Nanobody design against a Streptomycetaceae GPI-anchored serine-threonine rich family protein

The nanobody covers a patch of beta strands and neighbouring loops on a GPI-anchored serine-threonine rich family protein from Streptomycetaceae. This surface mixes small hydrophobic side chains with polar and charged ones. The structures described here are computed, and every gain or loss in binding is likewise a calculated estimate, with no measurement behind it.

The target sequence, which may be one domain of the protein, is: MVIDQDAAQHTTRGVGMTTGAEVAITPRTDRFDAEDERWLSQIADLVTTLREEVGVVSQGRIPEPGTKGASSQLILALSSAGVLTAAVNCFRAWLKRDKARTLTVTWSDDSGTEQTVTVTGDSIDQASFQALAEGIGNRLGG

The starting nanobody is: EVQLVESGGGVVQPGGSLRLSCVASRIDYNFFWMAWYRQTPGNQRDWLATIAYFGSTKYADSVKGRFTVSRDNAKNTVYLQMNSLRPEDTALYYCRDGSTGYWGQGTLVTVSS

Co-folded model of the target and the binder:
Amino acid sequence: MVIDQDAAQHTTRGVGMTTGAEVAITPRTDRFDAEDERWLSQIADLVTTLREEVGVVSQGRIPEPGTKGASSQLILALSSAGVLTAAVNCFRAWLKRDKARTLTVTWSDDSGTEQTVTVTGDSIDQASFQALAEGIGNRLGG
Amino acid sequence: EVQLVESGGGVVQPGGSLRLSCVASRIDYNFFWMAWYRQTPGNQRDWLATIAYFGSTKYADSVKGRFTVSRDNAKNTVYLQMNSLRPEDTALYYCRDGSTGYWGQGTLVTVSS
Repeated sequence: MVIDQDAAQHTTRGVGMTTGAEVAITPRTDRFDAEDERWLSQIADLVTTLREEVGVVSQGRIPEPGTKGASSQLILALSSAGVLTAAVNCFRAWLKRDKARTLTVTWSDDSGTEQTVTVTGDSIDQASFQALAEGIGNRLGG
Repeated sequence: EVQLVESGGGVVQPGGSLRLSCVASRIDYNFFWMAWYRQTPGNQRDWLATIAYFGSTKYADSVKGRFTVSRDNAKNTVYLQMNSLRPEDTALYYCRDGSTGYWGQGTLVTVSS
């Protein structure tokens, strides 16, 4: 459910704390071309789940270095640690369905430097999850 | 393939204001986060501010309260509003797409009497 209409909720909802953290997600696979409809359907499943659990999701494109092609990029607005946890659970579930899937998660740290974590179904373990939660969670404050 | 073009630089007196713009050439791409930097001769580029796709911002302490970054995603444009300018703000100002690492060519700001 997307909530960004009510002025009263806008006033109480984080105005003094400002916007939360944002992350970019790049799904990749070596089994399909980036524009293959079967792959795009798999990405659409992830987007649907993320919109249900996270709410604010933009889907677009990003150029791939060294190629003429572009990959799908999802941008999430994360309003709380609970929303971050929901997002990570969505990543975990989607990655477990196919070992060929990867997600590259990027964000900007407090000094304007890009931070990146790439996870797969084989590598999404406690340490990888904790690194994501700490890297992004610190930005959600508190 | 992606080009970032800064504009709005010029000569301004101390205490004055300028607004810089950075336009990205590929409107069909999402530019997740964009940043402003500046550089003086002989020094590294200094990070000033970052703005993410949905408007989350961060600022370096040196410009906090004087500079404001904003963006218009429909135009693939990022702005830097600079107020209360000081001679120390004289520099070449760059925008950068943080995801791809592309840099603009820069726009010169000179703050002098």

Numbering runs sequentially along each chain, without an antibody numbering scheme. Every swap is in the binder and is judged against the working design, the best so far, which is initially the starting nanobody.

The first design combines F32->E in CDR1 with S99->I in CDR3. F32 rests against target E22, V23, A24, I75 and W107, while S99 touches target I62. The pair is predicted to diminish binding sharply and is dropped. No reliable bound structure emerges. Putting a negative charge on a largely hydrophobic patch, beside the target's own E22, is a plausible cause, though the isoleucine may contribute.

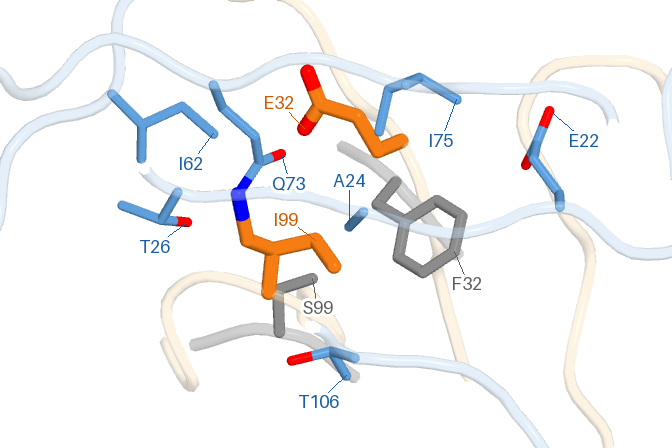
F32->E and S99->I near target E22, A24, I62 and I75, with old side chains gray, new ones orange and target residues blue. The close-ups each come from a single predicted structure, whose polar contacts are dashed; the text goes by what most predictions agree on, which may be fewer bonds.

Next comes N30->L in CDR1. The asparagine hydrogen-bonds to target S58, and its backbone pairs with that of target R61. This swap is predicted to diminish binding greatly and is not kept. The binder's placement becomes uncertain. Leucine is similar in size but has no side-chain amide, so the loop probably loses a polar attachment.

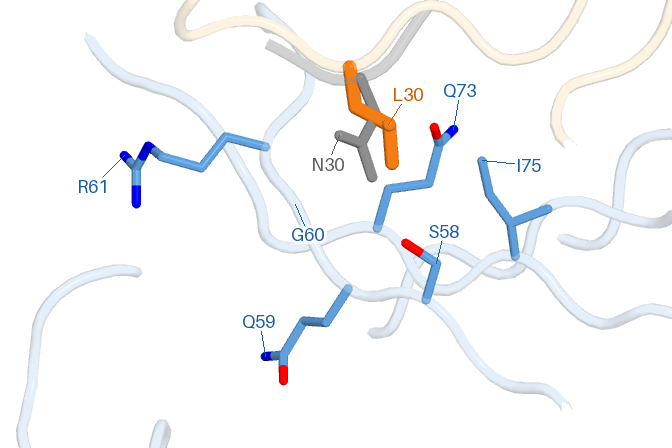
N30->L beside target S58, Q59, G60 and R61.

Y53->F in CDR2 is paired with S99->A. Y53 lies against target S58 and I75 and makes a backbone hydrogen bond to target E22, and S99 touches target I62. Together they are predicted to diminish binding, so the working design stands. F53 retains the tyrosine's contacts, but A99 has no consistent partner. Elsewhere, binder D28 loses its salt bridge to target R61, binder R26 is no longer near that like charge, and binder F32 leaves target W107. Each swap removes a hydroxyl, and either could be behind the loosening.

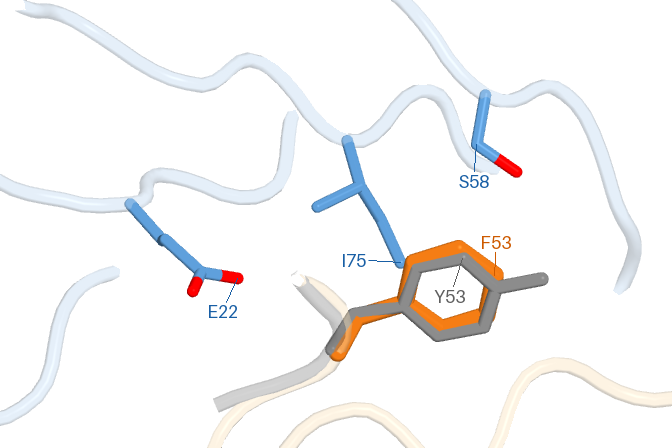
Y53->F with target E22, S58 and I75.

Another design changes the same positions with Y53->S and S99->N, replacing the ring that covers target S58 and I75 and the serine next to target I62. The combination is predicted to diminish binding severely and is set aside. The model finds no dependable docking arrangement. Serine is too small to fill the ring's space, which may explain the loss, but N99 could also be responsible.

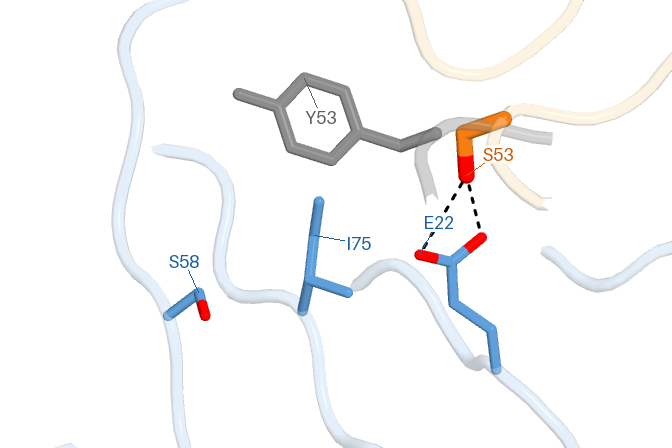
Y53->S with target E22, S58 and I75.

F54->H in CDR2 comes with G98->D and T100->A in CDR3. F54 spreads over target E22, V56, S58, I75 and A77, with a backbone hydrogen bond to E22. G98 grazes target E114, and T100 meets target P63. These swaps are predicted to diminish binding heavily, and none is retained. The complex cannot be modelled with confidence. Histidine is more polar than phenylalanine, aspartate could repel target E114, and alanine offers less surface, so each has a possible cost.

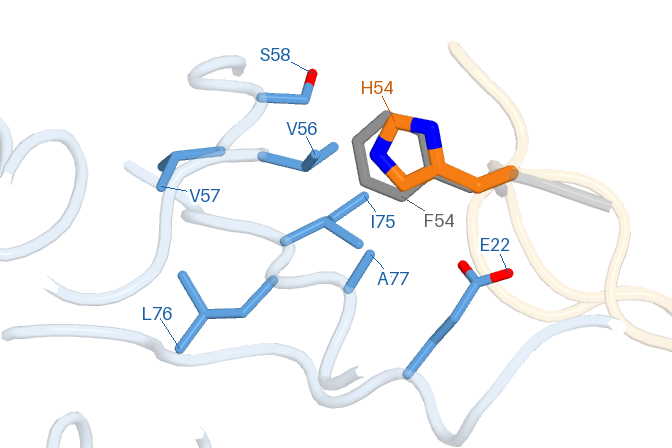
F54->H, overlaid on the earlier design's pose, with target E22, V56, S58, I75 and A77.

The following design carries Y53->R, F54->G and S99->A. The two rings share target S58 and I75, F54 also reaches target V56 and A77, and S99 borders target I62. A large drop is the result: the set is predicted to diminish binding and is discarded. No trustworthy binding mode remains. Exchanging adjacent aromatics for a charged chain and a glycine probably strips away hydrophobic cover, though the individual effects are unknown.

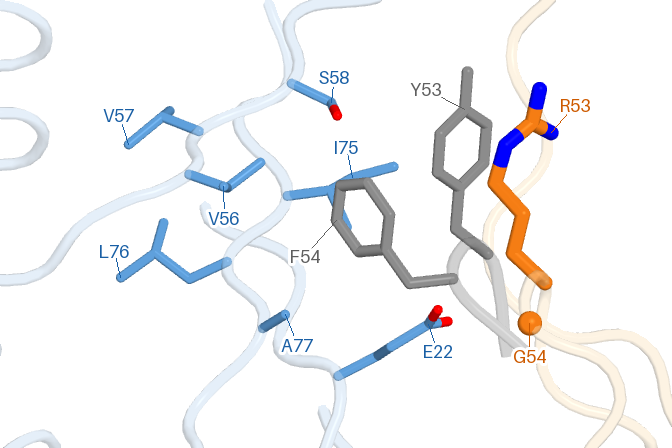
Y53->R and F54->G near target E22, V56, S58, I75 and A77.

W33->S is tried alone in CDR1, where the tryptophan leans on target S108, G112 and E114. It is predicted to diminish binding strongly, and the working design is unchanged. The model cannot settle on a placement. In this background, the binder appears to rely on the broad surface of the indole ring.

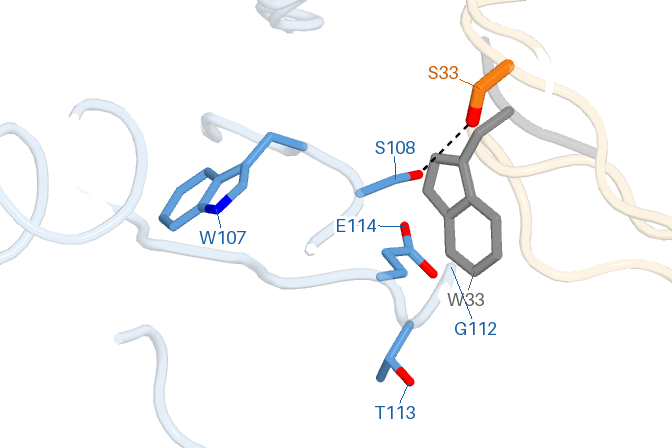
W33->S near target S108, G112 and E114.

K58->N alters CDR2. The lysine contacts target D109, D110 and R139, forming a salt bridge with D110 while sitting close to the like charge of R139. The swap is predicted to boost binding, and this becomes the working design. The pose shifts, and N58 only brushes target S108, D109, D110 and R139. Binder N30 loses its hydrogen bond to target S58, and binder R26 moves away from target R61. Relief of repulsion between positive charges may outweigh the lost salt bridge.

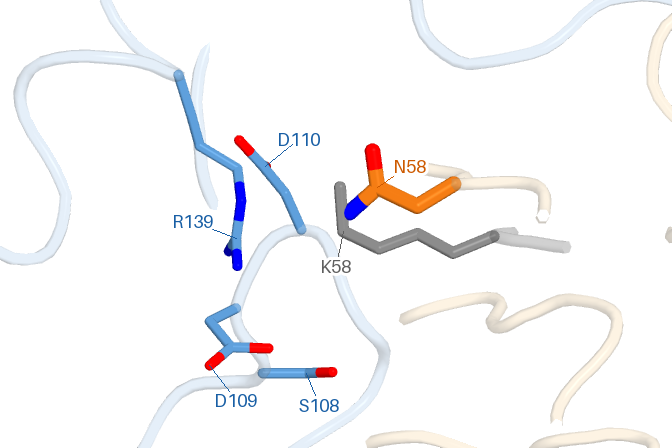
K58->N among target S108, D109, D110 and R139.

On that background, D28->T in CDR1 joins W33->S and S99->T. In the shifted pose, D28 skims target R61, W33 rests on target S108 and E114, and S99 just reaches target Q73. The trio is predicted to boost binding, and all three swaps enter the working design. The binder moves again: S33 hydrogen-bonds to target E114, T99 lightly touches it, and T28 has no lasting contact. Binder F32 gains target T106, while binder Y29 and N30 lose their contacts with target R61. W33->S was costly by itself earlier, so its effect seems to depend on context. N58 or the accompanying swaps may allow a pose in which a small hydroxyl reaches target E114.

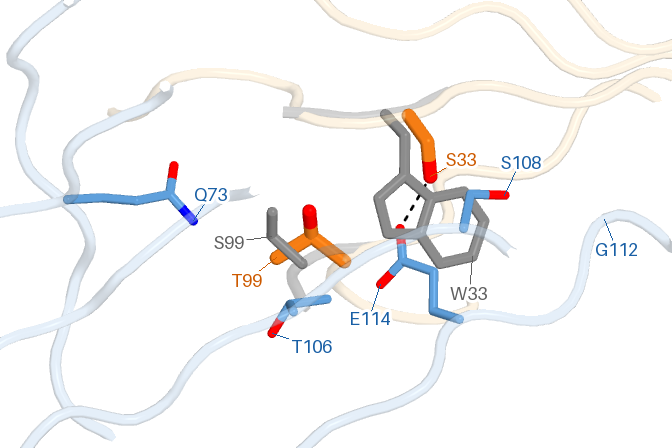
W33->S and S99->T near target Q73, T106, S108 and E114.

F31->I in CDR1 is combined with S56->Y in CDR2. F31 has no persistent target contact, whereas S56 touches target E22 and hydrogen-bonds to it through both side chain and backbone. This pairing is predicted to boost binding and becomes the working design. Y56 keeps the backbone bond and extends across target M17, T19, G20, A21 and E22, while I31 stays clear of the target. The added aromatic surface is the likelier explanation, although an indirect effect of I31 cannot be excluded.

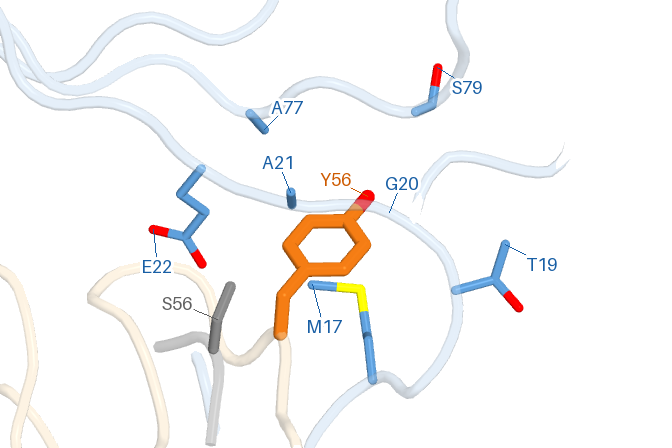
S56->Y with target M17, T19, G20, A21 and E22.

T50->F changes a CDR2 residue in marginal contact with target S108 and G112. The swap is predicted to diminish binding substantially and is left out. No convincing complex forms in the model. There may be too little room for a phenyl ring against this part of the target.

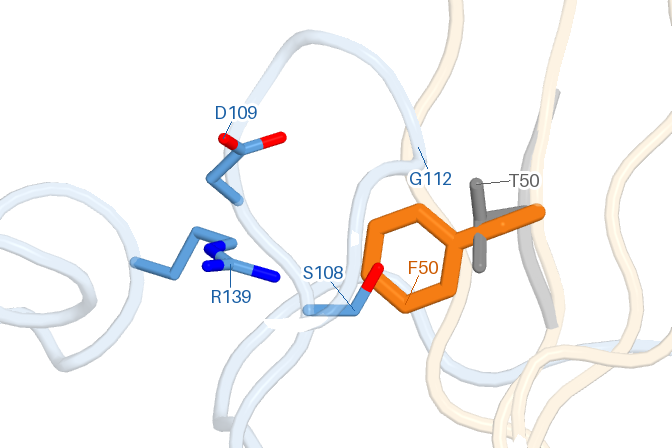
T50->F, overlaid on the earlier design's pose, with target S108, D109, G112 and R139.

Y29->I replaces the CDR1 tyrosine that sits against target P63. It is predicted to diminish binding by a wide margin, so Y29 stays. I29 still contacts P63 and adds target R61, and the contacts therefore do not explain the drop. A flat aromatic ring may suit the proline, or support the binder's loop, better than a branched chain.

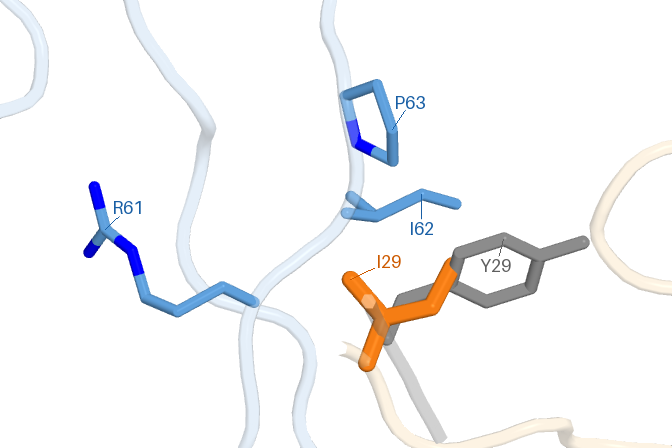
Y29->I beside target R61, I62 and P63.

Y29->L exchanges the same tyrosine, whose partner is target P63, for leucine. This too is predicted to diminish binding greatly and is not adopted. L29 contacts target I62 instead of P63, and binder T99 loses its own contact with I62. The two results suggest that hydrophobicity alone cannot replace tyrosine here.

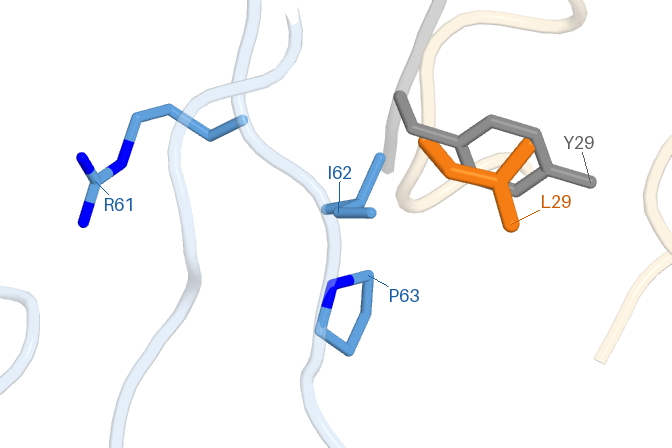
Y29->L beside target R61, I62 and P63.

F32->Y and F54->Y are tested with G98->P. F32 covers target E22, V23, A24, I75, T106 and W107. F54 covers target E22, V56, S58, I75, L76 and A77, and G98 is in slight contact with target E114. The changes are predicted to diminish binding steeply and are rejected. Y32 hydrogen-bonds to the backbone of target E22 but loses T106, Y54 bonds to the backbone of target S58 but loses L76, and P98 presses against target E114. Binder S33 loses its bond to E114, and binder N58 trades a bond with target D110 for one with the backbone of target D109. The new bonds may not repay the cost of burying hydroxyls, or proline may distort CDR3.

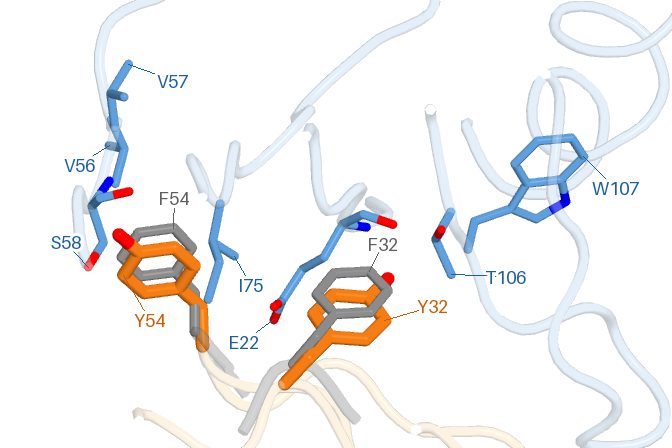
F32->Y and F54->Y near target E22, V56, S58, I75, T106 and W107.

S33->K replaces the serine that hydrogen-bonds to target E114. The prediction is that it diminishes binding drastically, and the serine stays. The binder has no well-defined position on the target. Although lysine could in principle pair with glutamate, it is probably too long for a pose that has settled around serine.

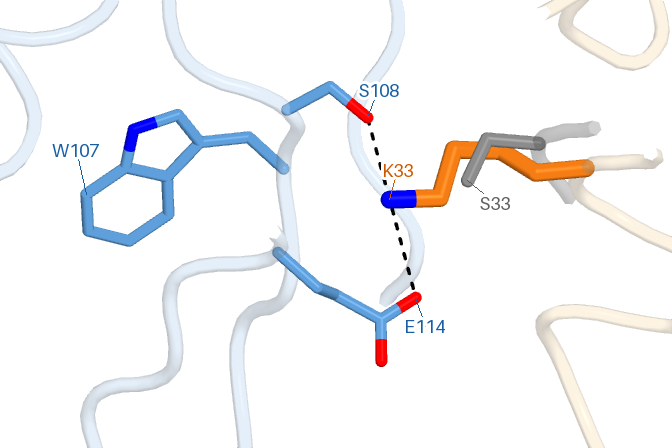
S33->K near target W107, S108 and E114.

The best design overall carries D28->T, F31->I, W33->S, S56->Y, K58->N and S99->T. It is predicted to bind far better than the starting nanobody, and its interface is modelled with confidence.

Its sequence is: EVQLVESGGGVVQPGGSLRLSCVASRITYNIFSMAWYRQTPGNQRDWLATIAYFGYTNYADSVKGRFTVSRDNAKNTVYLQMNSLRPEDTALYYCRDGTTGYWGQGTLVTVSS

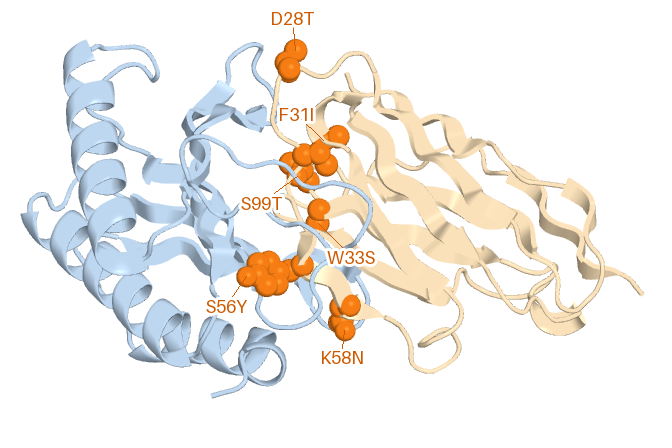
The whole final complex, with the target pale blue, the binder pale orange and side chains that differ from the start as orange spheres.

The predictions favor an aromatic core on this target, with binder F32, Y53 and F54 gathered around target I75 and the binder's backbone from positions 53 to 56 hydrogen-bonding to target E22. Further rings cover the margins: binder Y29 on target P63, Y56 on the target stretch from M17 to E22, and framework W47 on target D110 through G112. Around these, the predictions favor small, neutral polar side chains, with binder N30 bonding to target S58, N58 to target D110, and S33 and the backbone of T99 to target E114. Serine at 33 is favored only in the company of the other retained swaps.

The predictions argue against isoleucine or leucine at binder position 29, leucine at 30, lysine at 33, a bulky ring at 50 and a positive charge at 58 facing target R139. Shrinking the core rings or making them more polar also looks unfavorable, though that evidence comes only from combined swaps.